# Refining a nanobody against the sulfurtransferase TusA

The nanobody in this study covers a surface of TusA, a sulfurtransferase from Rhodobacterales, where a strand runs through a loop into a helix. Leucines and a proline form a hydrophobic patch around the start of the helix, and lysines and an arginine add positive charge farther along it.

Target sequence: MEPTLTIDARGLLCPLPVLKLQKRIKSLAAGNVLELIADDPAAVIDVPHYCNESGNELVKTEERETSTAYFVRKIA

Starting nanobody: QVQLQESGGGLVQAGGSLRLSCAASGYTSGIELMGWYRQAPGKEREFVAAIDDDGGTKYADSVKGRFTISRDNAKNTVYLQMNSLKPEDTAVYYCAADRRYSTDGGYWGQGTQVTVSS

Predicted structure:
């Protein structure tokens, strides 16, 4: 999957990764996908929670060597 | 590279106030988010407050109504006004910052001690 935008939030603790996601996704068109890269374990819970509250879709997660990528689609 | 320097910590009685400052220096162009975390002995570092470059703020529930974060973009400095302090606010307070287009994650200060006596 090729995202429209990638945010590198490694080294940040929640909620900062989600705050970056929330701010940047506003500039995307509906259907576009944002990739958020985070290494705080709390993001495993915080990102899906943000998606439920915002109505945006968590399309997939991808585990990497020292981080996790969260792919979030802008719905509206 | 960004360096963050906290100041303003100290000892205060419960009910008192302190104002923390965090000055960013170095390559400060594009700093988008600045904020505060704190860590008490034996506990994990926890979020306190954050402010973005448009003035948007977020607070931990435990400090809402008592703490106010503000920012001087010209000085690349963030402030934390802490009122109605409680013993449970005792911690080392760390400044954090991140640039809009960072590829190396965020930046952290070395911390400033806040101690609230009962």
């Amino acid at each position: 999957m090729e995202p429209t935008l990638t945010i590198d939030a490694r080294g940040l603790l929640c909620p900062l990764p989600v705050l970056k996601l929330q701010k940047r996704i506003k500039s995307l068109a509906a259907g576009n996908v944002l990739e958020l890269i985070a290494d705080d374990p709390a993001a495993v819970i915080d990102v899906p929670h943000y998606c439920n509250e915002s109505g945006n879709e968590l399309v997939k997660t991808e585990e990497r060597e020292t981080s996790t990528a969260y792919f979030v689609r802008k719905i509206a | 590279q960004v360096q963050l320097q906290e100041s303003g910590g100290g000892l205060v009685q419960a009910g008192g106030s302190l104002r923390l400052s965090c000055a960013a220096s170095g390559y400060t162009s594009g700093i988008e988010l600045m904020g505060w975390y704190r860590q008490a002995p034996g506990k994990e570092r926890e979020f306190v407050a954050a402010i973005d470059d448009d003035g948007g703020t977020k607070y931990a529930d435990s400090v809402k109504g008592r703490f106010t974060i503000s920012r001087d973009n010209a000085k690349n400095t963030v402030y934390l006004q802490m009122n109605s302090l409680k013993p449970e606010d005792t911690a080392v307070y760390y400044c954090a910052a991140d640039r809009r287009y960072s590829t190396d994650g965020g930046y952290w200060g070395q911390g400033t001690q806040v101690t609230v006596s009962s």

Numbering is sequential along each chain and follows no antibody scheme. Structures and outcomes alike are computed rather than measured, with each mutation's effect inferred from the predicted interface.

At the start, nanobody framework residues Y37, R45, F47 and W108 cover the target's L13, P15 and L16. Acidic residues in the three binding loops, CDR1 to CDR3, pair with the target's K20, K23 and R24. Every mutation is in the nanobody, and each variant is built on and compared with the running best, initially the starting design.

## 1. E32W/D98L

E32W/D98L ranks far lower than the starting design. E32 in CDR1 forms salt bridges with the target's K20 and R24, while D98 in CDR3 pairs with K20 and rests against L12. The variant has no reliable pose, so its contacts cannot be read. Removing both acids beside a basic helix may cost too much, but neither mutation can be blamed individually.

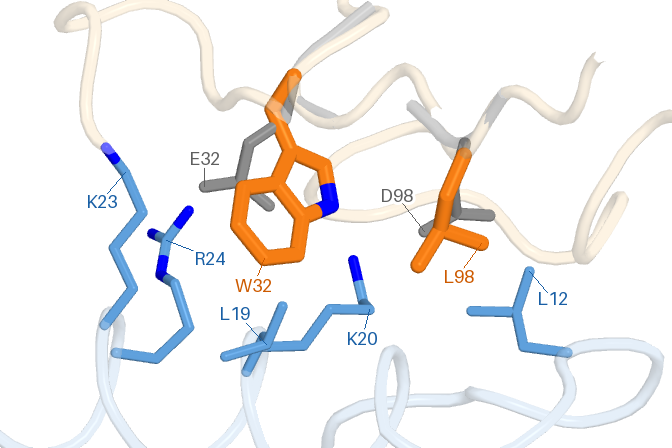
E32W/D98L laid onto the earlier pose near L12, K20, K23 and R24, with old side chains gray, new ones orange and target residues blue. Dashes in these pictures mark polar contacts in a single prediction; the text follows the consensus of the predictions, so the two can differ.

## 2. D98W/T103N

D98W/T103N underperforms in silico by a wide margin. Both positions lie in CDR3, with D98 against the target's L12 and K20, and T103 only grazing D8 and R10. The prediction cannot place this variant with confidence. Tryptophan may be too bulky for position 98, although a contribution from T103N cannot be excluded.

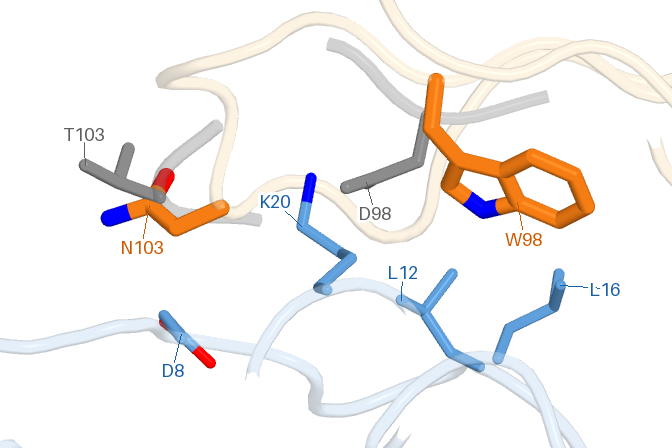
D98W/T103N with target residues D8, L12, L16 and K20.

## 3. R100W/Y101D

R100W/Y101D ranks about level with the starting design. In CDR3, R100 lies against the target's R24, bringing like charges together, and tryptophan keeps the contact without the charge. Y101 brushes R24, whereas D101 finds no lasting partner here. Relieving the repulsion might seem attractive, but the pair shows no net benefit and is set aside.

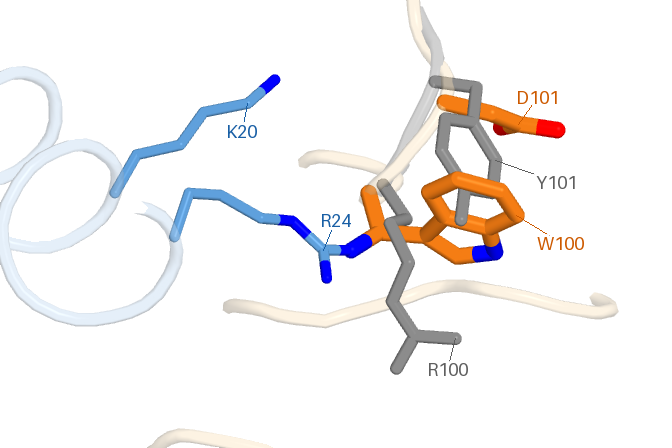
R100W/Y101D with target residues K20 and R24.

## 4. M34Y/Y101D

M34Y/Y101D outperforms the starting design in silico and becomes the running best. This time D101 forms a salt bridge with the target's R24, a natural partner for a carboxylate. Position 34 in CDR1 makes no persistent target contact as either residue. Elsewhere, the nanobody's E32 loses its salt bridge to K20, and D52 its bridge to K23.

The new charge pair is a plausible source of the gain, but neither mutation is tested alone, and Y34 could act indirectly.

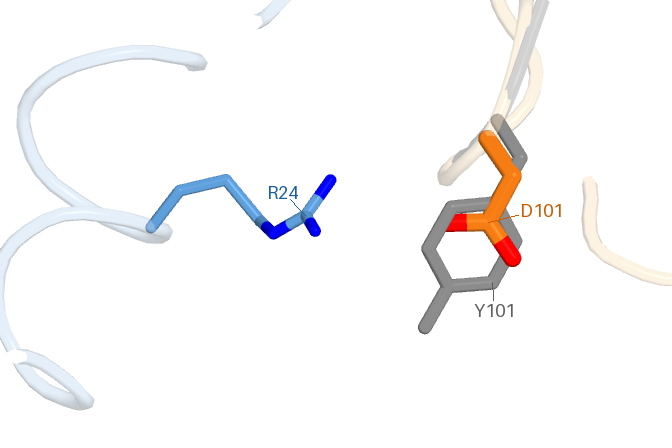
Y101D with target residue R24.

## 5. D98S

D98S is predicted to be harmless, with no clear gain, and is not kept. Serine replaces the salt bridge to the target's K20 with a hydrogen bond and still touches L12. The nanobody's E32 regains its bridge to K20, L33 reaches L19, and S102 bonds to the backbone of T6. An acid at position 98 therefore seems dispensable, perhaps because E32 can serve the same lysine.

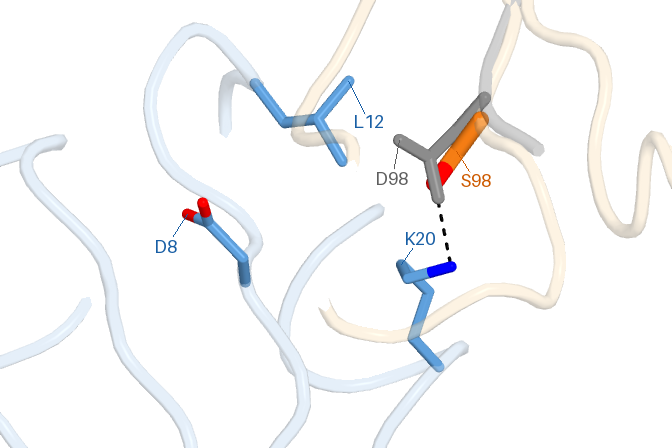
D98S with target residues D8, L12 and K20.

## 6. D98L

D98L is predicted to bind more tightly and is carried forward. Leucine gives up the salt bridge and nestles against the target's A9, L12 and K20. A lysine has a long hydrocarbon stem beneath its charge, so this site can suit a nonpolar side chain. Meanwhile, the nanobody's E32 pairs with K20 again, L33 reaches L19, and the R100 backbone bonds to K20.

The result casts suspicion on E32W in variant 1, although the surrounding sequence differs.

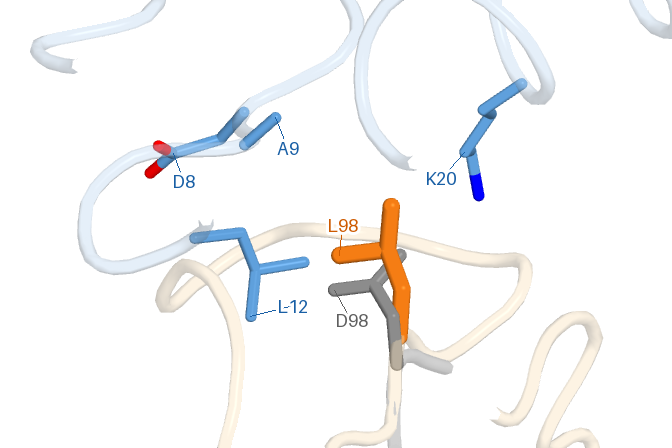
D98L with target residues D8, A9, L12 and K20.

## 7. K58D

K58D comes out behind in the prediction. K58 in CDR2 lies across the target's P15 and L19, while the shorter aspartate reaches only L19. Although the target helix is basic, this end of it is hydrophobic. The lysine probably serves through its long carbon chain, which aspartate cannot replace.

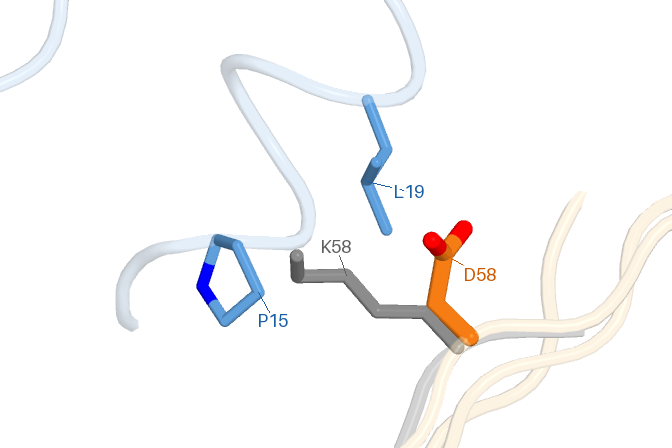
K58D with target residues P15 and L19.

## 8. E32Y

E32Y is predicted to be very harmful. In the running best, E32 forms a salt bridge with the target's K20 and leans on K23. With tyrosine, no dependable pose emerges. This single mutation shows how sensitive the position is, probably because a neutral, bulky ring cannot stand in for a flexible acid among lysines.

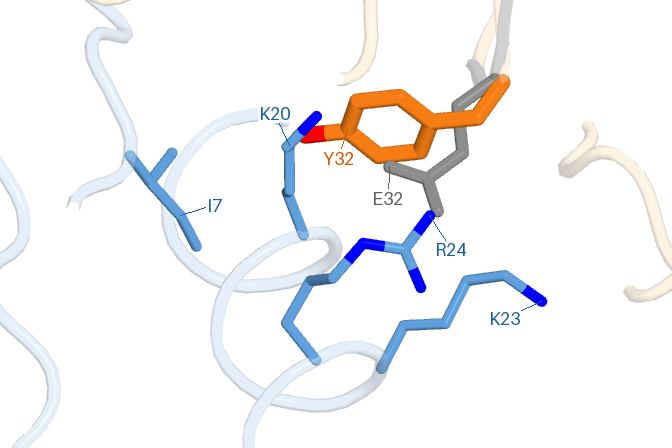
E32Y laid onto the earlier pose near target residues K20, K23 and R24.

## 9. T103L

T103L leaves the ranking essentially unchanged and is not retained. Threonine skims the target's D8, whereas leucine settles against T6 on the same strand. The neighboring nanobody residue S102, however, loses its hydrogen bonds to the D8 backbone and to K20. The added packing and the lost bonds may cancel.

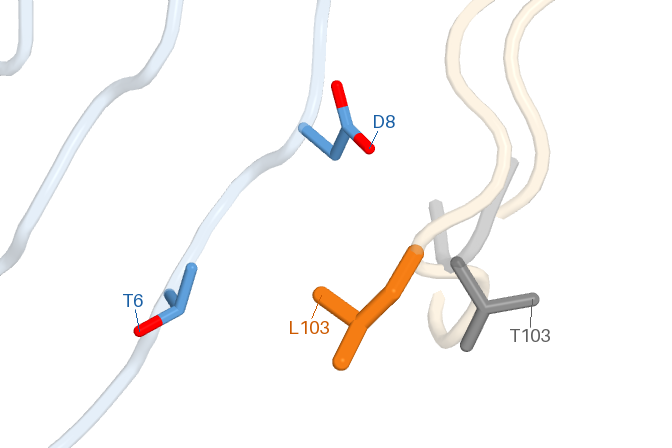
T103L with target residues T6 and D8.

## 10. E32K/A97G

E32K/A97G ranks far below the running best. E32K puts a positive charge where glutamate pairs with the target's K20, and A97G removes a CDR3 methyl group that lightly touches L12. The resulting pose is too uncertain to interpret. Charge repulsion would fit the other results at position 32, but glycine might also loosen the loop.

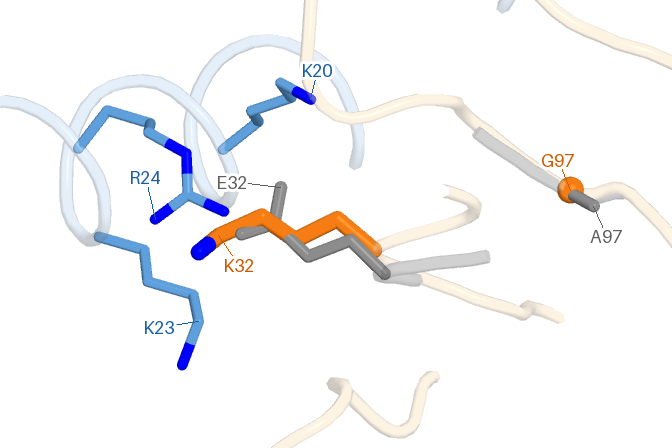
E32K/A97G laid onto the earlier pose near target residues K20, K23 and R24.

## 11. A96V

A96V is predicted to bind much more weakly. At the base of CDR3, alanine sits just within reach of the target's L12 and L16. Valine presses against L16, as the nanobody's L98 now does too. However, L98 loses its contact with A9, E32 with K23, and L33 with K20. The branched side chain seems to shift its neighbors, so a closer local contact may come at the expense of the wider fit.

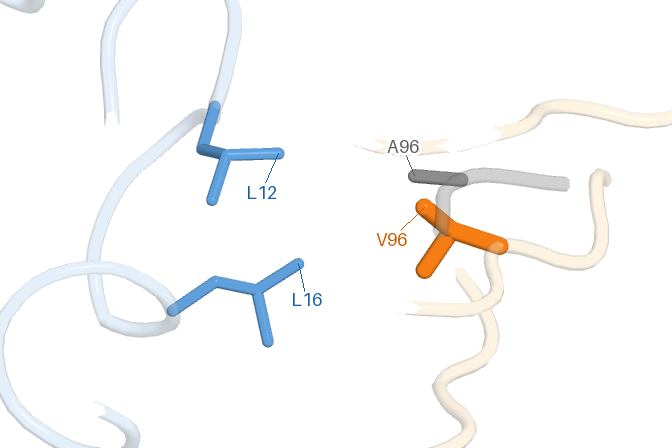
A96V with target residues L12 and L16.

## 12. R99Q

R99Q comes out ahead in the prediction and joins the running best. This CDR3 position hydrogen-bonds to the target's K20 through its backbone, and glutamine preserves that bond. The adjacent R100 no longer lies against the target's R24, ending a close approach of like charges, though S102 loses its backbone bond to D8. Less positive charge near the basic helix may explain the gain.

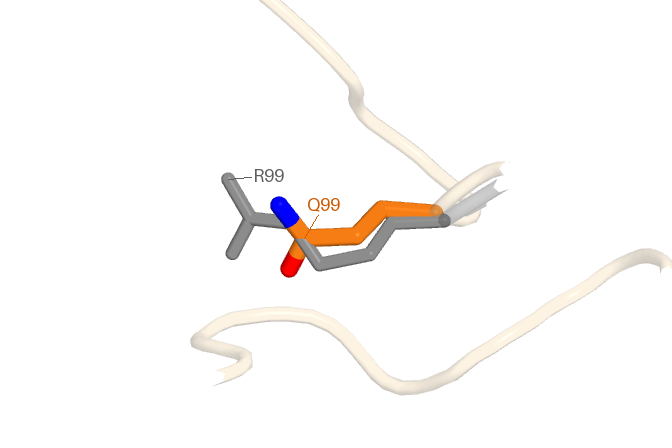
R99Q, with no target residue close enough to be drawn.

## 13. G35T

G35T underperforms heavily in silico. G35 in CDR1 makes only glancing contact with the target's L16, and the threonine variant cannot be positioned reliably. Having no side chain, glycine may leave room that L16 needs, or support a nanobody conformation that threonine disturbs. A faint contact need not mean spare space.

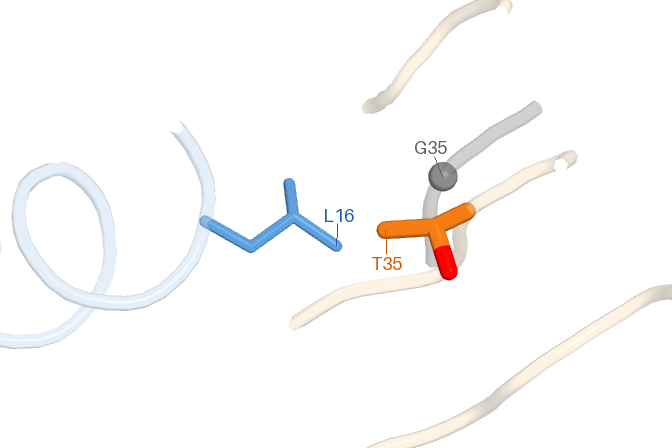
G35T with target residue L16.

## 14. L98S

L98S ranks lower than the running best. Serine hydrogen-bonds to the target's K20 and still touches it, but gives up leucine's contacts with A9 and L12. Other nanobody contacts also go: W108 with L12, E32's packing with K20, and the R100 backbone bond to K20. As variants 5 and 6 suggest, this site tolerates a small polar residue but appears to prefer a medium-sized hydrophobic one.

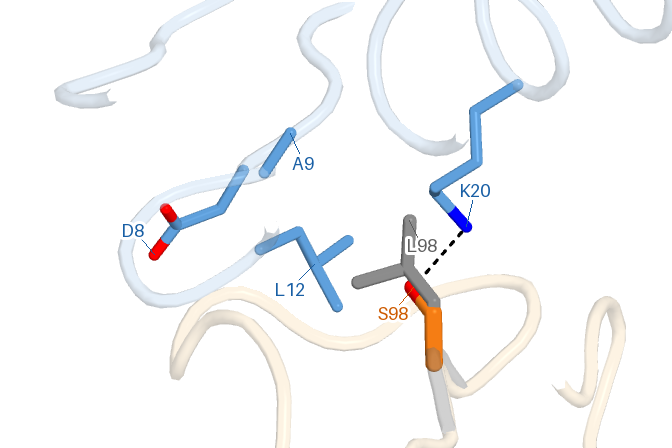
L98S with target residues D8, A9, L12 and K20.

## 15. Q99E/G105N

Q99E/G105N is predicted to be harmful. E99 keeps the backbone bond to the target's K20 but adds no salt bridge. Farther along CDR3, G105 bonds through its backbone to D8, whereas asparagine merely brushes D8 and R10.

The nanobody's G106 loses its backbone bond to R10, R100 its bond to K20, and L98 its contact with A9, while S102 gains bonds to T6 and D8. Glycine's flexibility may let the loop follow the target here, but the two mutations are not separated.

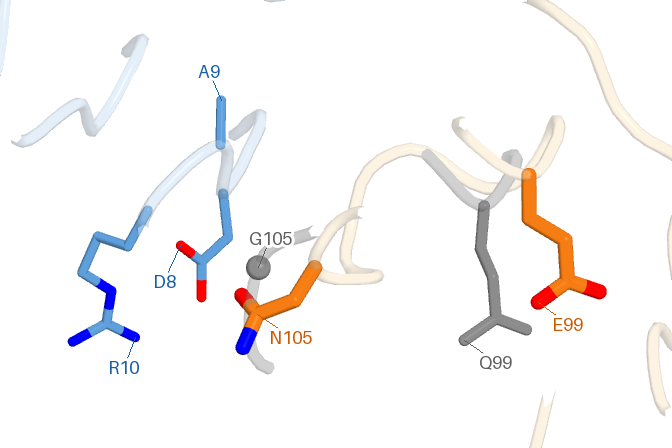
Q99E/G105N with target residues D8, A9 and R10.

## 16. G56N/T103L

G56N/T103L ranks higher and becomes the running best. L103 lies against the target's T6 and D8, where threonine only skims D8 and R10. Position 56 in CDR2 has no lasting target contact before or after. The nanobody's E32 gains a salt bridge to K23 as D54 loses one, L33 reaches L16, and R100 moves near the like charge of K23.

T103L alone makes no clear difference in variant 9, before R99Q is present. The gain could therefore reflect G56N, the changed background or a combination, and the contacts do not settle which.

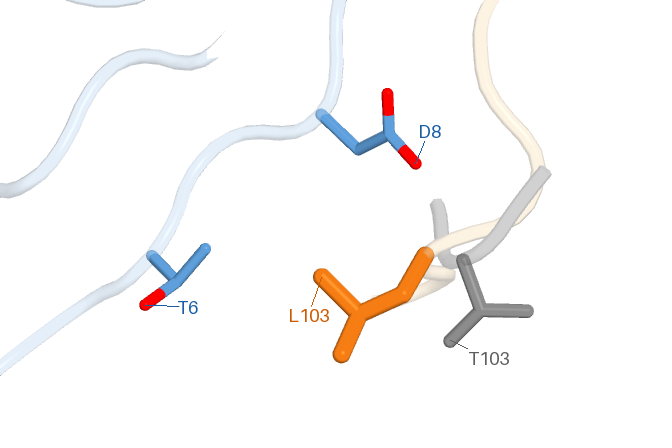
T103L with target residues T6 and D8.

## 17. E32Y/Q99W

E32Y/Q99W falls far behind in the prediction. In the running best, E32 forms salt bridges with the target's K20, K23 and R24, and the Q99 backbone bonds to K20. No trustworthy pose is found for the variant. E32Y is already very damaging alone in variant 8 and could account for this result, leaving the effect of Q99W unknown.

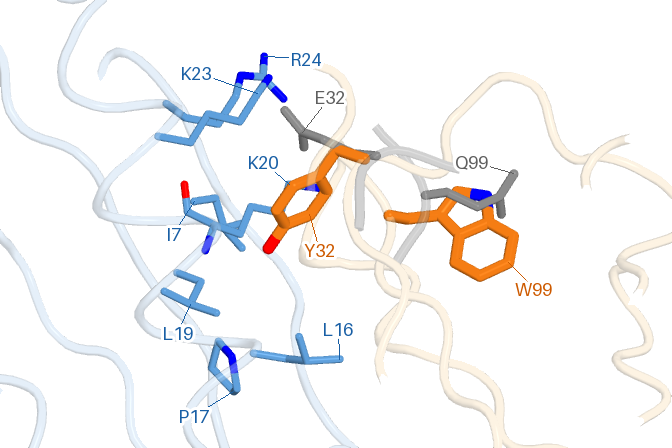
E32Y/Q99W laid onto the earlier pose near target residues L16, L19, K20, K23 and R24.

## What TusA wants from a binder

The best design overall is variant 16, carrying M34Y/G56N/D98L/R99Q/Y101D/T103L. It ranks far above the starting nanobody, and its interface is predicted with confidence.

Final nanobody: QVQLQESGGGLVQAGGSLRLSCAASGYTSGIELYGWYRQAPGKEREFVAAIDDDGNTKYADSVKGRFTISRDNAKNTVYLQMNSLKPEDTAVYYCAALQRDSLDGGYWGQGTQVTVSS

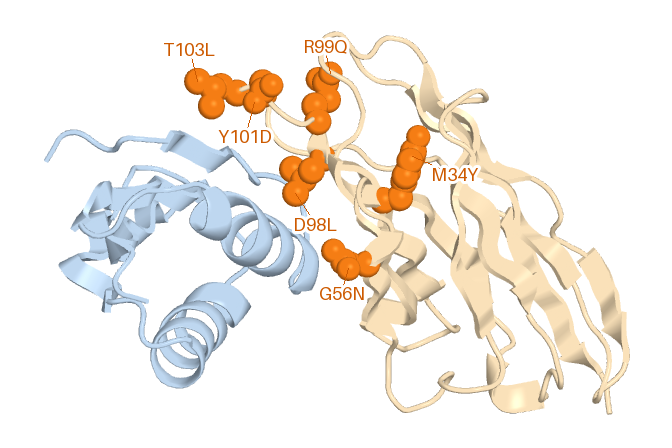
The final complex, with the target pale blue, the nanobody pale orange and side chains that differ from the start as orange spheres.

Along the basic helix, the predictions favor well-placed acids. The nanobody's E32 engages the target's K20, K23 and R24, and every variant replacing it with an aromatic or basic residue ranks far lower. D53 pairs with K23 and D101 with R24. At position 99, which binds through its backbone, neutral glutamine is preferred to arginine.

Over the hydrophobic patch, the predictions favor nonpolar contact. Leucine at nanobody position 98 fits against the target's A9, L12, L16 and K20, and the long chain of K58 covers P15 and L19. Nanobody residues L33, Y37, R45, F47 and W108 complete this cover, with Y37 and W108 also bonding to the target backbone, although none of them is varied here.

Beside the target's strand and loop, the modelled CDR3 rests L103 on T6 and D8 and uses the backbones of G105 and G106 to bond to D8 and R10, so those glycines seem worth keeping. Above all, the predictions argue against replacing E32, enlarging G35 or A96 near the target's L16, or shortening K58 to an aspartate beside the hydrophobic patch.